Antibody Fv variants against a discoidin domain-containing protein

The target is a discoidin domain-containing protein from the Terrabacteria group.

Target sequence: MPYSTATGGTTGTCGTSNLAQGRPASASSTENSGTPAGAAFDGNTGTRWASAWSDPQWLQVDLGVSRKICRVTLQWEAAYGKAFRLEASDDMNTWTPLYSTTTGTGGTQTLNVSGTGRYVRMTGTTRGTGYGYSLFEVQVYGTP

Starting Fv, numbered sequentially along each chain: VH: QITLKESGPTLVKPTQTLTLTCTFSGFSDPLSDSHVSWIRQPPGKALEWLASIGPEDWKTYNPSLKSRLTVTKDTSKNQVVLTMTNMDPVDTATYYCARLTQLREYYWGQGTLVTVSS VL: DIQMTQSPSSLSTSVGDRVTITCRASQDVRFSLAWYQQKPGKAPKLLIYDASLLQSGVASRFSGSGSGTDFTFTISSLQPEDVATYFCQQDFLFRLTFGQGTKLEIK

Co-folded model of the target and the binder:
Amino acid sequence: MPYSTATGGTTGTCGTSNLAQGRPASASSTENSGTPAGAAFDGNTGTRWASAWSDPQWLQVDLGVSRKICRVTLQWEAAYGKAFRLEASDDMNTWTPLYSTTTGTGGTQTLNVSGTGRYVRMTGTTRGTGYGYSLFEVQVYGTP
Amino acid sequence: QITLKESGPTLVKPTQTLTLTCTFSGFSDPLSDSHVSWIRQPPGKALEWLASIGPEDWKTYNPSLKSRLTVTKDTSKNQVVLTMTNMDPVDTATYYCARLTQLREYYWGQGTLVTVSS
Amino acid sequence: DIQMTQSPSSLSTSVGDRVTITCRASQDVRFSLAWYQQKPGKAPKLLIYDASLLQSGVASRFSGSGSGTDFTFTISSLQPEDVATYFCQQDFLFRLTFGQGTKLEIK
């Protein structure tokens, strides 16, 4: 199979439409009613999801159909994940890895990944601050 | 009905160790879910953060004072304790505790003035 | 250490006037900025958190804006009870630092 990353730089076969925008979301917890899971997928960088102040925590989006996933953008609020993973699933039982780190520093991360799934989940295992986990936006991009 | 009460000595001699206790009452959330900070204000000067303790015993210290500070939490007594060693007259200040709940509500105690003089 | 530089250091204006106070962080603190009011002999009172969110029970004439390194606090119409010292505080990475304060007076 031809490698998409070799065909045209960052815009090869990976799409430019955010597959997660407006999609149903869920989370392990929310800090309060002003920071629900859906706020990380509403396209508004002025809203955020925030978890309870403990480890572990997760945030998940239902893309509606199984997709080939090639890029995930995370826009962390100050409460970032130092150690976290991204995973994809078709059934929320079997999860395949997309990305993991133990040295996260927050900010905006654009991650080139390769996987297939209907559901995409971020699982934080070590928070970077005394708060929990908080994301202004999570964007998911796939191939046609 | 929500209260934070700082308690401890109001006069300390140079080189002695200061121990301050913050006692909480009236909160609906348990102390184990809150972030508690100690902050001081020298007379006529800006506030200076000393130390914080949060859920799962997450601790942070002002780096310039870290070697002199210890913060602990006793959830069974609803208390947070600050210890500051080797007190000096420049440490004279009003010492506050402040509690941040997960609803992002910040509550401050009234403060206690600690004077350090020979 | 992240230093917070606040401007002006004092301000004298009239009831009903719009008041603007600024705060600059020496490093990017994203939205991790709060504004406090402190009256003499009293503990600080939180007004604004996360740069722009109004604390519960705080009057709507108070507002905040900004992100990163540059932040603004506004009182839309000054009231007599607003005479106080105002200061910003950042808590990015739970290392708190405070601005030196702005003393607000009424002419």

All structures and outcomes here are computed predictions, untested by experiment.

The first candidate, VH W58Y, yields a binder predicted to grip the target far less firmly than the starting sequence. In CDR-H2, the tryptophan lies along target R127, G128, T129 and G130. Glycines leave the backbone exposed, offering a good surface for a broad, flat ring. With tyrosine the complex cannot be placed reliably, so I can only infer that the smaller ring covers too little.

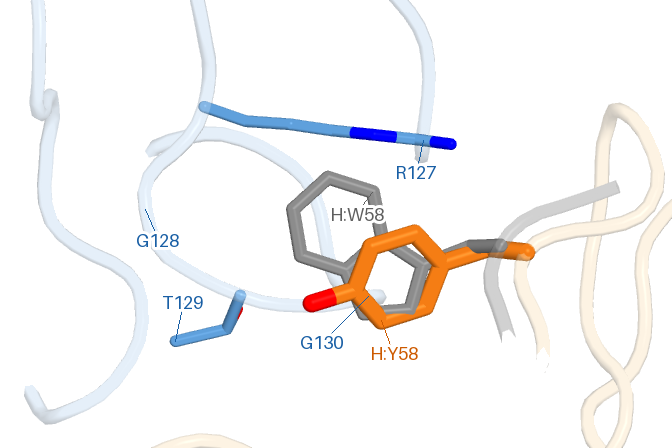
VH W58Y beside target R127 to G130, with the old side chain gray, the new one orange and the target residues blue. Here and below, any dashes link polar atoms that lie close in one sampled model; the text follows the consensus of the predictions, so the two can differ.

My guess from the modelling is that VH L103S leaves binding essentially unchanged. This CDR-H3 leucine only grazes target N32, and serine makes no lasting contact, so there seems little to lose. The parent sequence keeps leucine.

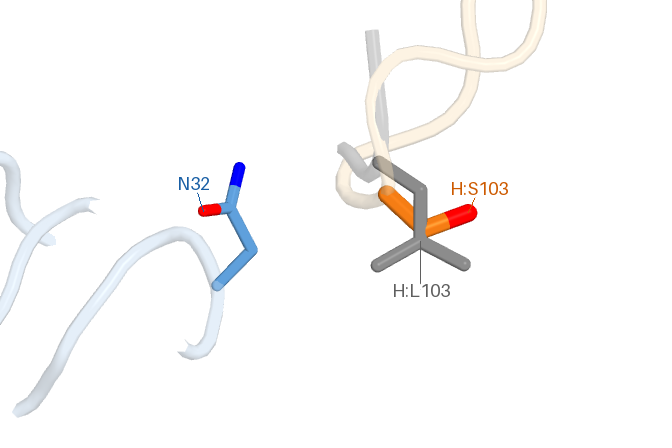
VH L103S next to target N32.

For the VH R104S variant, predicted affinity falls sharply. The CDR-H3 arginine rests against target E31 and forms a salt bridge with it, despite the nearby positive charge of target R48. The serine variant has no dependable docked structure, but losing that charge pair is a plausible cause.

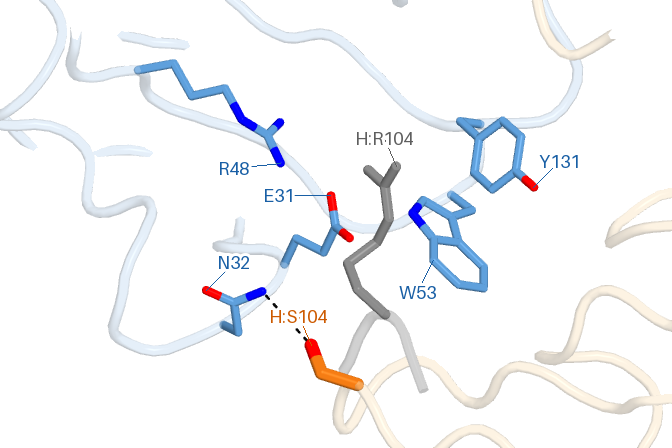
VH R104S among target E31, N32, R48, W53 and Y131.

Should VH Q102R be made, recognition of the target is expected to improve. Glutamine at this CDR-H3 position touches only target W53. Arginine keeps that contact, extends over target E31 and A52, and hydrogen bonds to the backbone of T30 and E31, while its own backbone bonds to target N32. A long side chain tipped with hydrogen bond donors suits such a loop, apparently enough to outweigh losing the VL F31 contact with target F136 and the VL D50 salt bridge to target R48. This becomes the parent sequence.

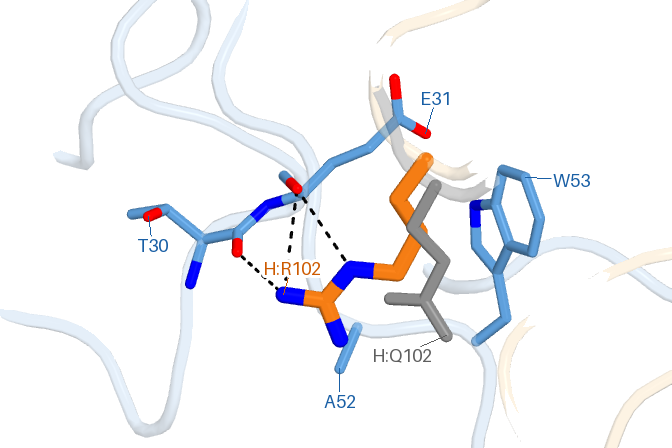
VH Q102R with target T30, E31, A52 and W53.

For VH W58S, the computed call is far worse. Serine has almost none of the surface that tryptophan spreads over target R127 to G130. That is the likely reason, though there is no trustworthy arrangement of the complex to inspect.

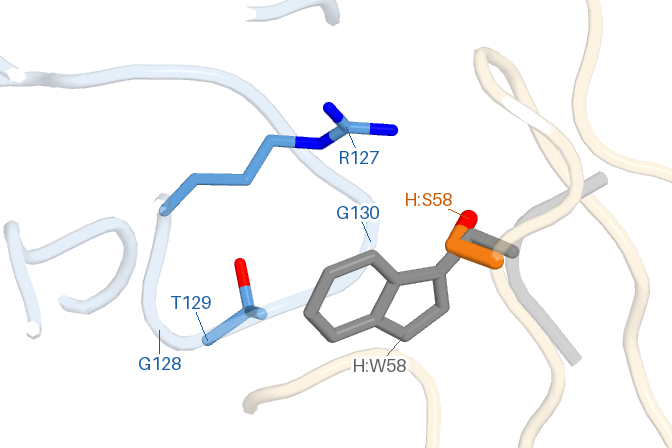
VH W58S, laid onto the parent's pose, beside target R127 to G130.

VL V29I/R30I yields a binder predicted to hold the target more firmly than the parent sequence. Neither CDR-L1 position had a stable contact before. VL I29 still has none, but VL I30 settles against target E77 and F136. VL F31 also regains target F136 and VL L93 meets target T129, while VH H35 loses its hold on target G130. Hydrophobic packing by VL I30 is the tempting explanation, but I cannot separate it from an indirect effect of VL I29. Both substitutions are carried forward.

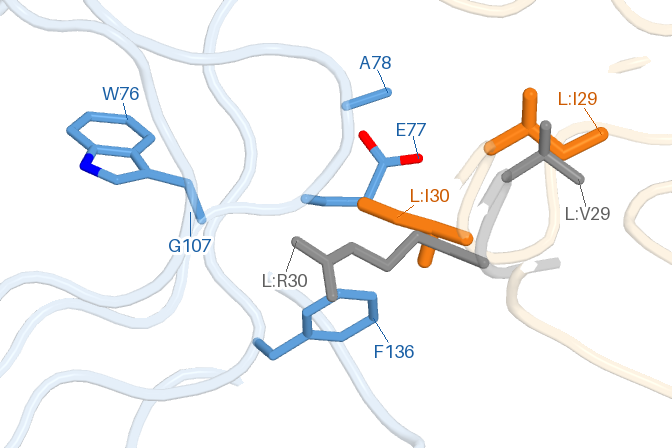
VL V29I/R30I near target W76, E77, A78, G107 and F136.

I expect VL F92L to leave binding about where it is. Either side chain at this CDR-L3 position leans on target A78, suggesting that this small hydrophobic contact needs no ring. Elsewhere, VH R104 picks up its salt bridge to target E31 and VL L93 leaves target T129. The substitution is not kept.

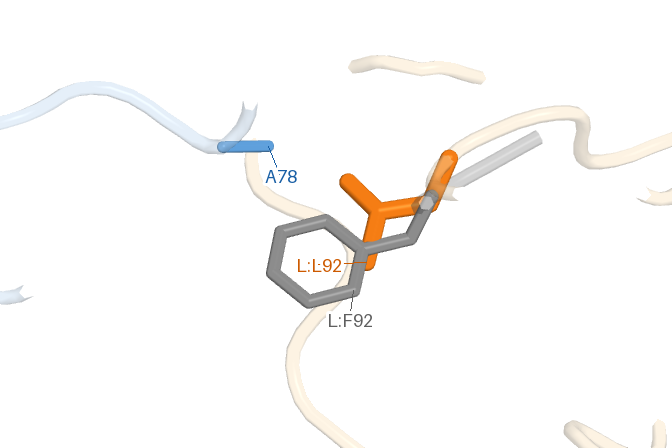
VL F92L against target A78.

For VH W58Y on the current parent sequence, modelled affinity falls steeply. This time there is a structure to read: tyrosine still covers target T129 and G130 but no longer reaches R127 or G128. That supports the idea that this stretch needs the full breadth of the indole.

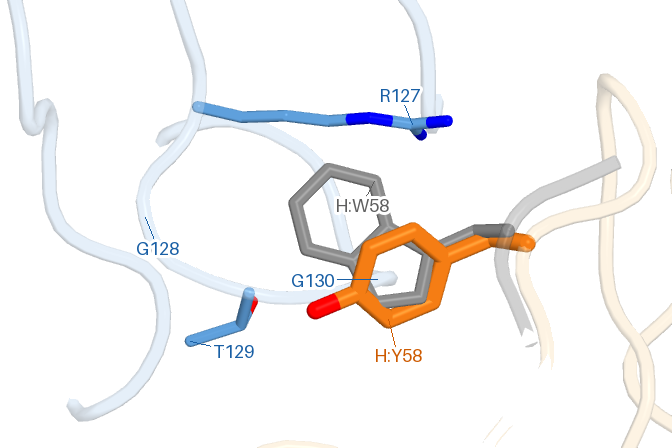
VH W58Y along target R127, G128, T129 and G130.

Should VL S32R be made, recognition is predicted to improve. The CDR-L1 serine only brushes target E77, whereas arginine forms a salt bridge with it and lies against target A78 and Y131. VH H35 also recovers its packing and backbone hydrogen bond with target G130. These gains presumably outweigh bringing a positive charge near target R48. The substitution joins the parent sequence.

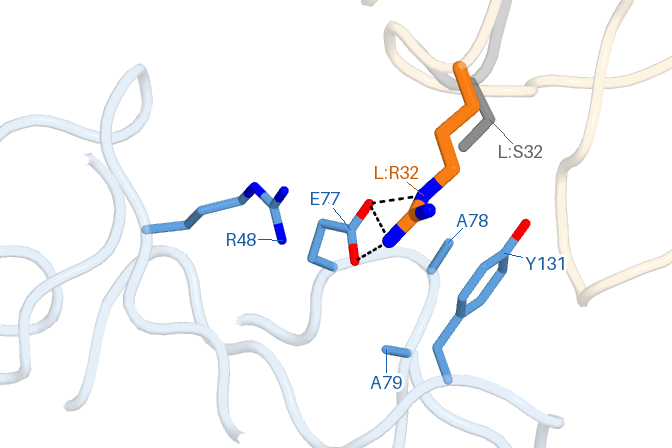
VL S32R among target R48, E77, A78, A79 and Y131.

On VH E56D/R102Q, the prediction is weaker binding. In CDR-H2, aspartate preserves the salt bridge to target R127 and no longer sits close to the like-charged target D55, but gives up contact with target S54. Glutamine retains target W53 and the backbone bond to N32, while losing T30, E31 and A52. The reversal at VH 102 could account for the decline, given its earlier single substitution, so the effect of aspartate remains open.

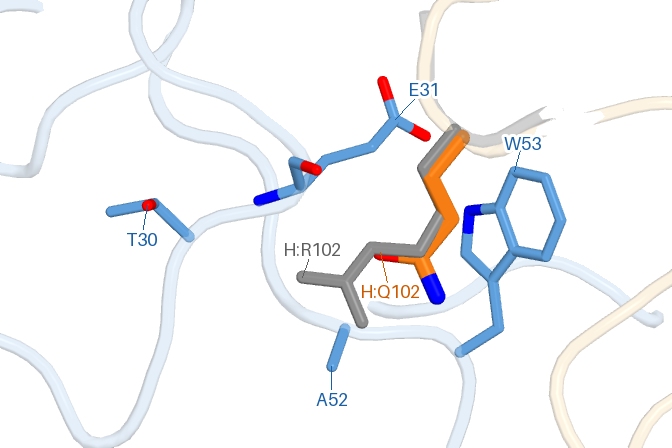
The VH R102Q substitution with target T30, E31, A52 and W53.

VH H35F/R102Q yields a binder with a much looser predicted grip than the parent sequence. Phenylalanine in CDR-H1 touches target W53 and G130 as histidine does, but cannot hydrogen bond to the G130 backbone. Glutamine is left with target W53 alone. Losing backbone hydrogen bonds on separate target loops may explain the size of the drop, although I cannot apportion it.

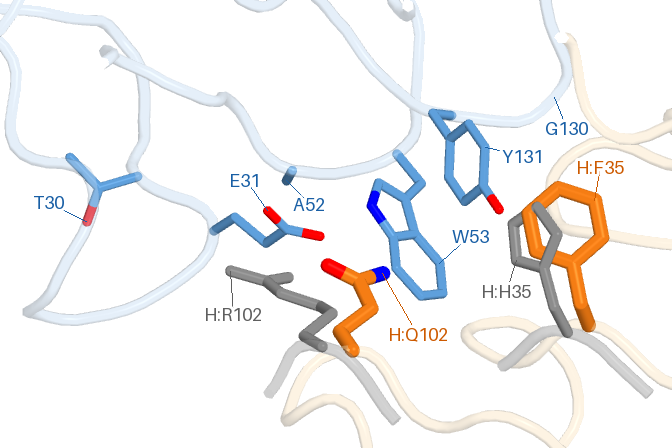
VH H35F/R102Q with target T30, E31, A52, W53, G130 and Y131.

My expectation is that VH W58N weakens binding severely. No reliable binding geometry emerges for this candidate. A small polar amide is presumably unable to replace the ring across target R127 to G130, in keeping with the tyrosine and serine results.

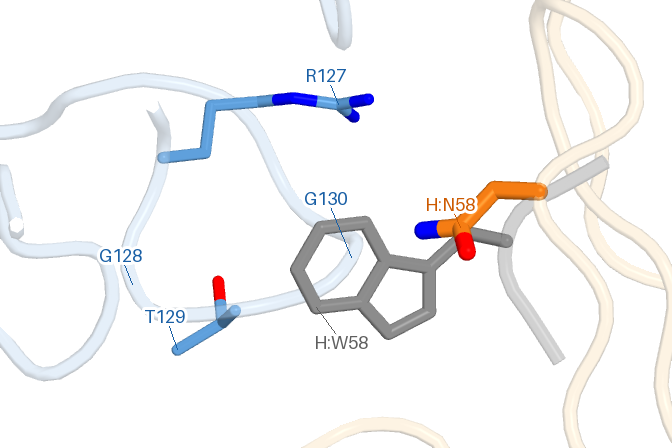
VH W58N beside target R127 to G130.

For the VH H35F/VL R32K variant, computed affinity falls a long way. Phenylalanine again forfeits the hydrogen bond to target G130. Lysine keeps the salt bridge to target E77 and stays near target R48, but lacks arginine's packing against A78 and Y131. VH W58 also slips off target R127, and VL L93 off target T129. Both candidates containing VH H35F fare very poorly, which casts suspicion on it, but neither tests it alone.

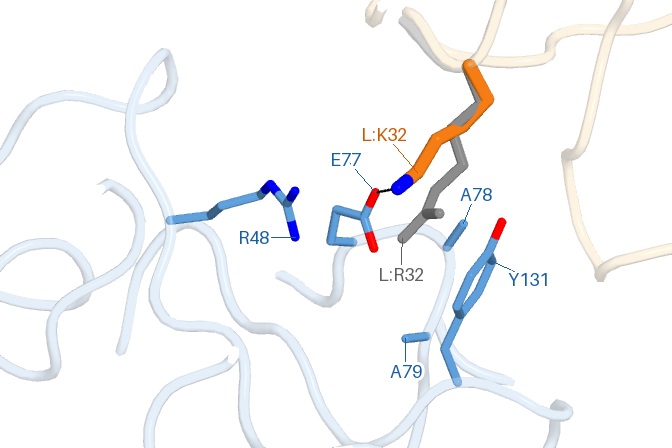
The VL R32K substitution among target R48, E77, A78, A79 and Y131.

Should VL F31A be made, recognition is expected to continue much as before. The CDR-L1 phenylalanine touches target R48, E77 and F136, and alanine keeps none of this. The contacts do not explain why the loss is tolerated. The parent sequence retains phenylalanine.

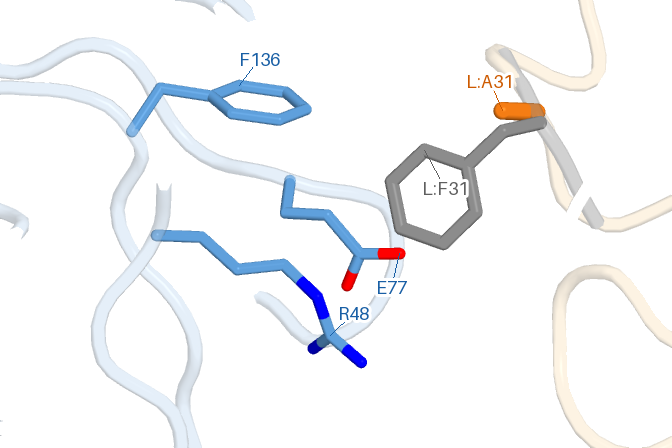
VL F31A with target R48, E77 and F136.

For VH E56H, the modelled call is much worse. Histidine trades the salt bridge with target R127 for a hydrogen bond and loses target S54, while VL L93 parts from target T129. Removing the negative charge near target D55 apparently does not compensate, which suggests that pairing with R127 matters more.

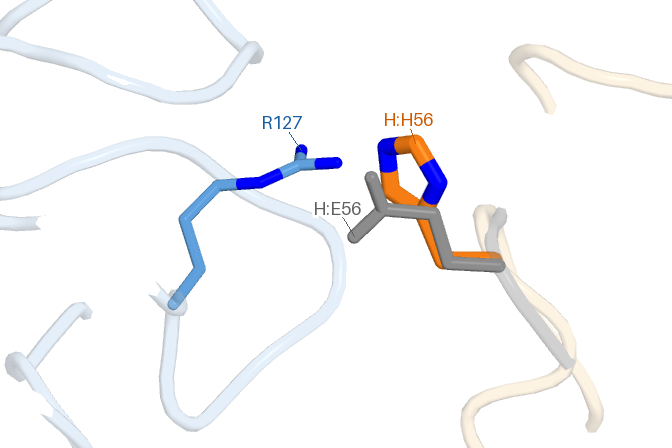
VH E56H beside target R127, with the parent laid onto the variant's pose.

VH E56S yields a binder predicted to grip less firmly than the parent sequence. Serine hardly reaches target R127 and loses target S54, and VH H35 again lets go of target G130. The missing salt bridge is a likely cost here too. The penalty is milder than with histidine, perhaps because a small side chain is easier to accommodate, but the contacts do not settle that.

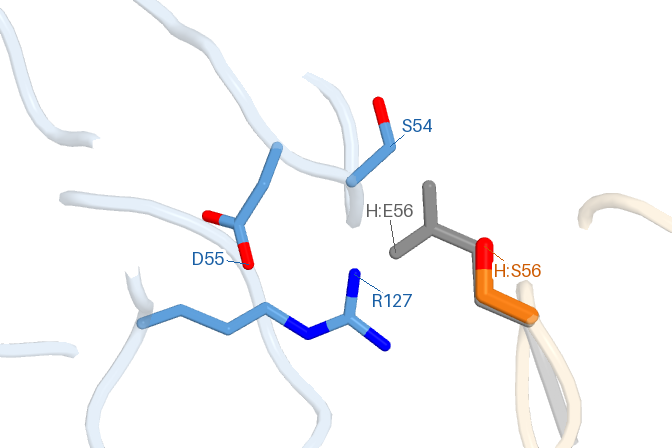
VH E56S near target S54, D55 and R127.

My reading of the prediction is that VL F94D leaves binding roughly unchanged. The CDR-L3 phenylalanine lies against target G130 and Y131, whereas aspartate touches target T129 and hydrogen bonds to the G130 backbone. Target Y131 also loses its packing with VL R32 and a hydrogen bond from VL D91, while VL R32 is no longer close to target R48. Gains and losses may cancel, and the parent sequence stands.

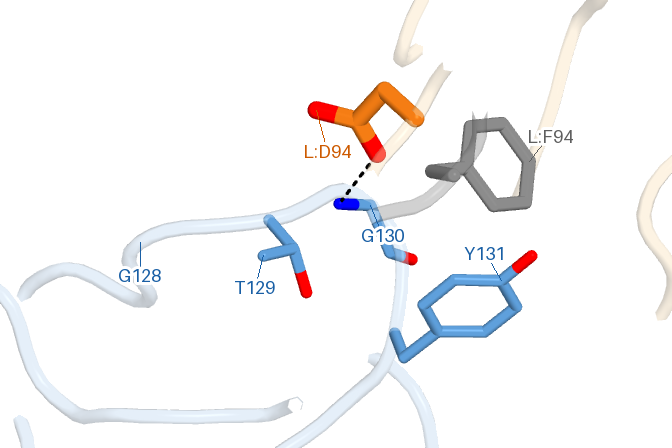
VL F94D with target G128, T129, G130 and Y131.

The best design overall carries VH Q102R and VL V29I/R30I/S32R. It is predicted to bind far better than the start, and its interface is modelled with confidence.

Final sequence: VH: QITLKESGPTLVKPTQTLTLTCTFSGFSDPLSDSHVSWIRQPPGKALEWLASIGPEDWKTYNPSLKSRLTVTKDTSKNQVVLTMTNMDPVDTATYYCARLTRLREYYWGQGTLVTVSS VL: DIQMTQSPSSLSTSVGDRVTITCRASQDIIFRLAWYQQKPGKAPKLLIYDASLLQSGVASRFSGSGSGTDFTFTISSLQPEDVATYFCQQDFLFRLTFGQGTKLEIK

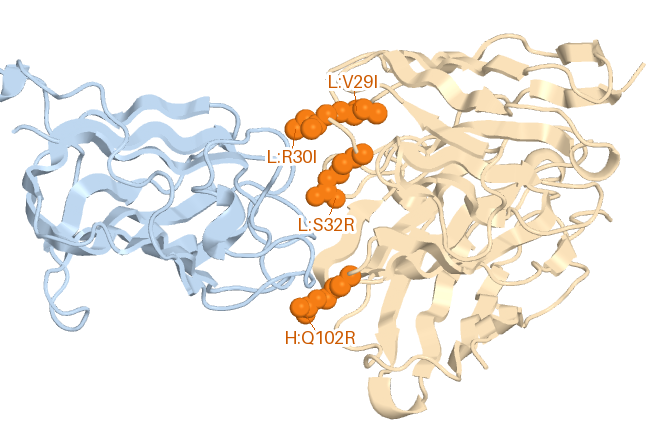
The whole final complex, with the target pale blue, the binder pale orange and the side chains that differ from the start as orange spheres.

Against this target, the predictions favor tryptophan at VH 58, spread across target R127 to G130, with glutamate at VH 56 pairing with R127. In CDR-H3 they favor arginine at VH 102, to bond to the backbone of target T30 and E31 while covering A52 and W53, and arginine at VH 104, to pair with target E31. On the light chain they favor arginine at VL 32, which combines a salt bridge to target E77 with packing against A78 and Y131, and the isoleucine pair at VL 29 and 30, which brings a hydrophobic side chain to target F136. Histidine at VH 35, bonded to the target G130 backbone, looks worth keeping, though that evidence comes only from paired substitutions.

The predictions argue against shrinking VH 58, even to tyrosine, against removing the charge at VH 56 or VH 104, and against returning VH 102 to glutamine. VH 103 and VL 31, 92 and 94 each tolerate the one replacement tried, so they appear to offer the most room for variation.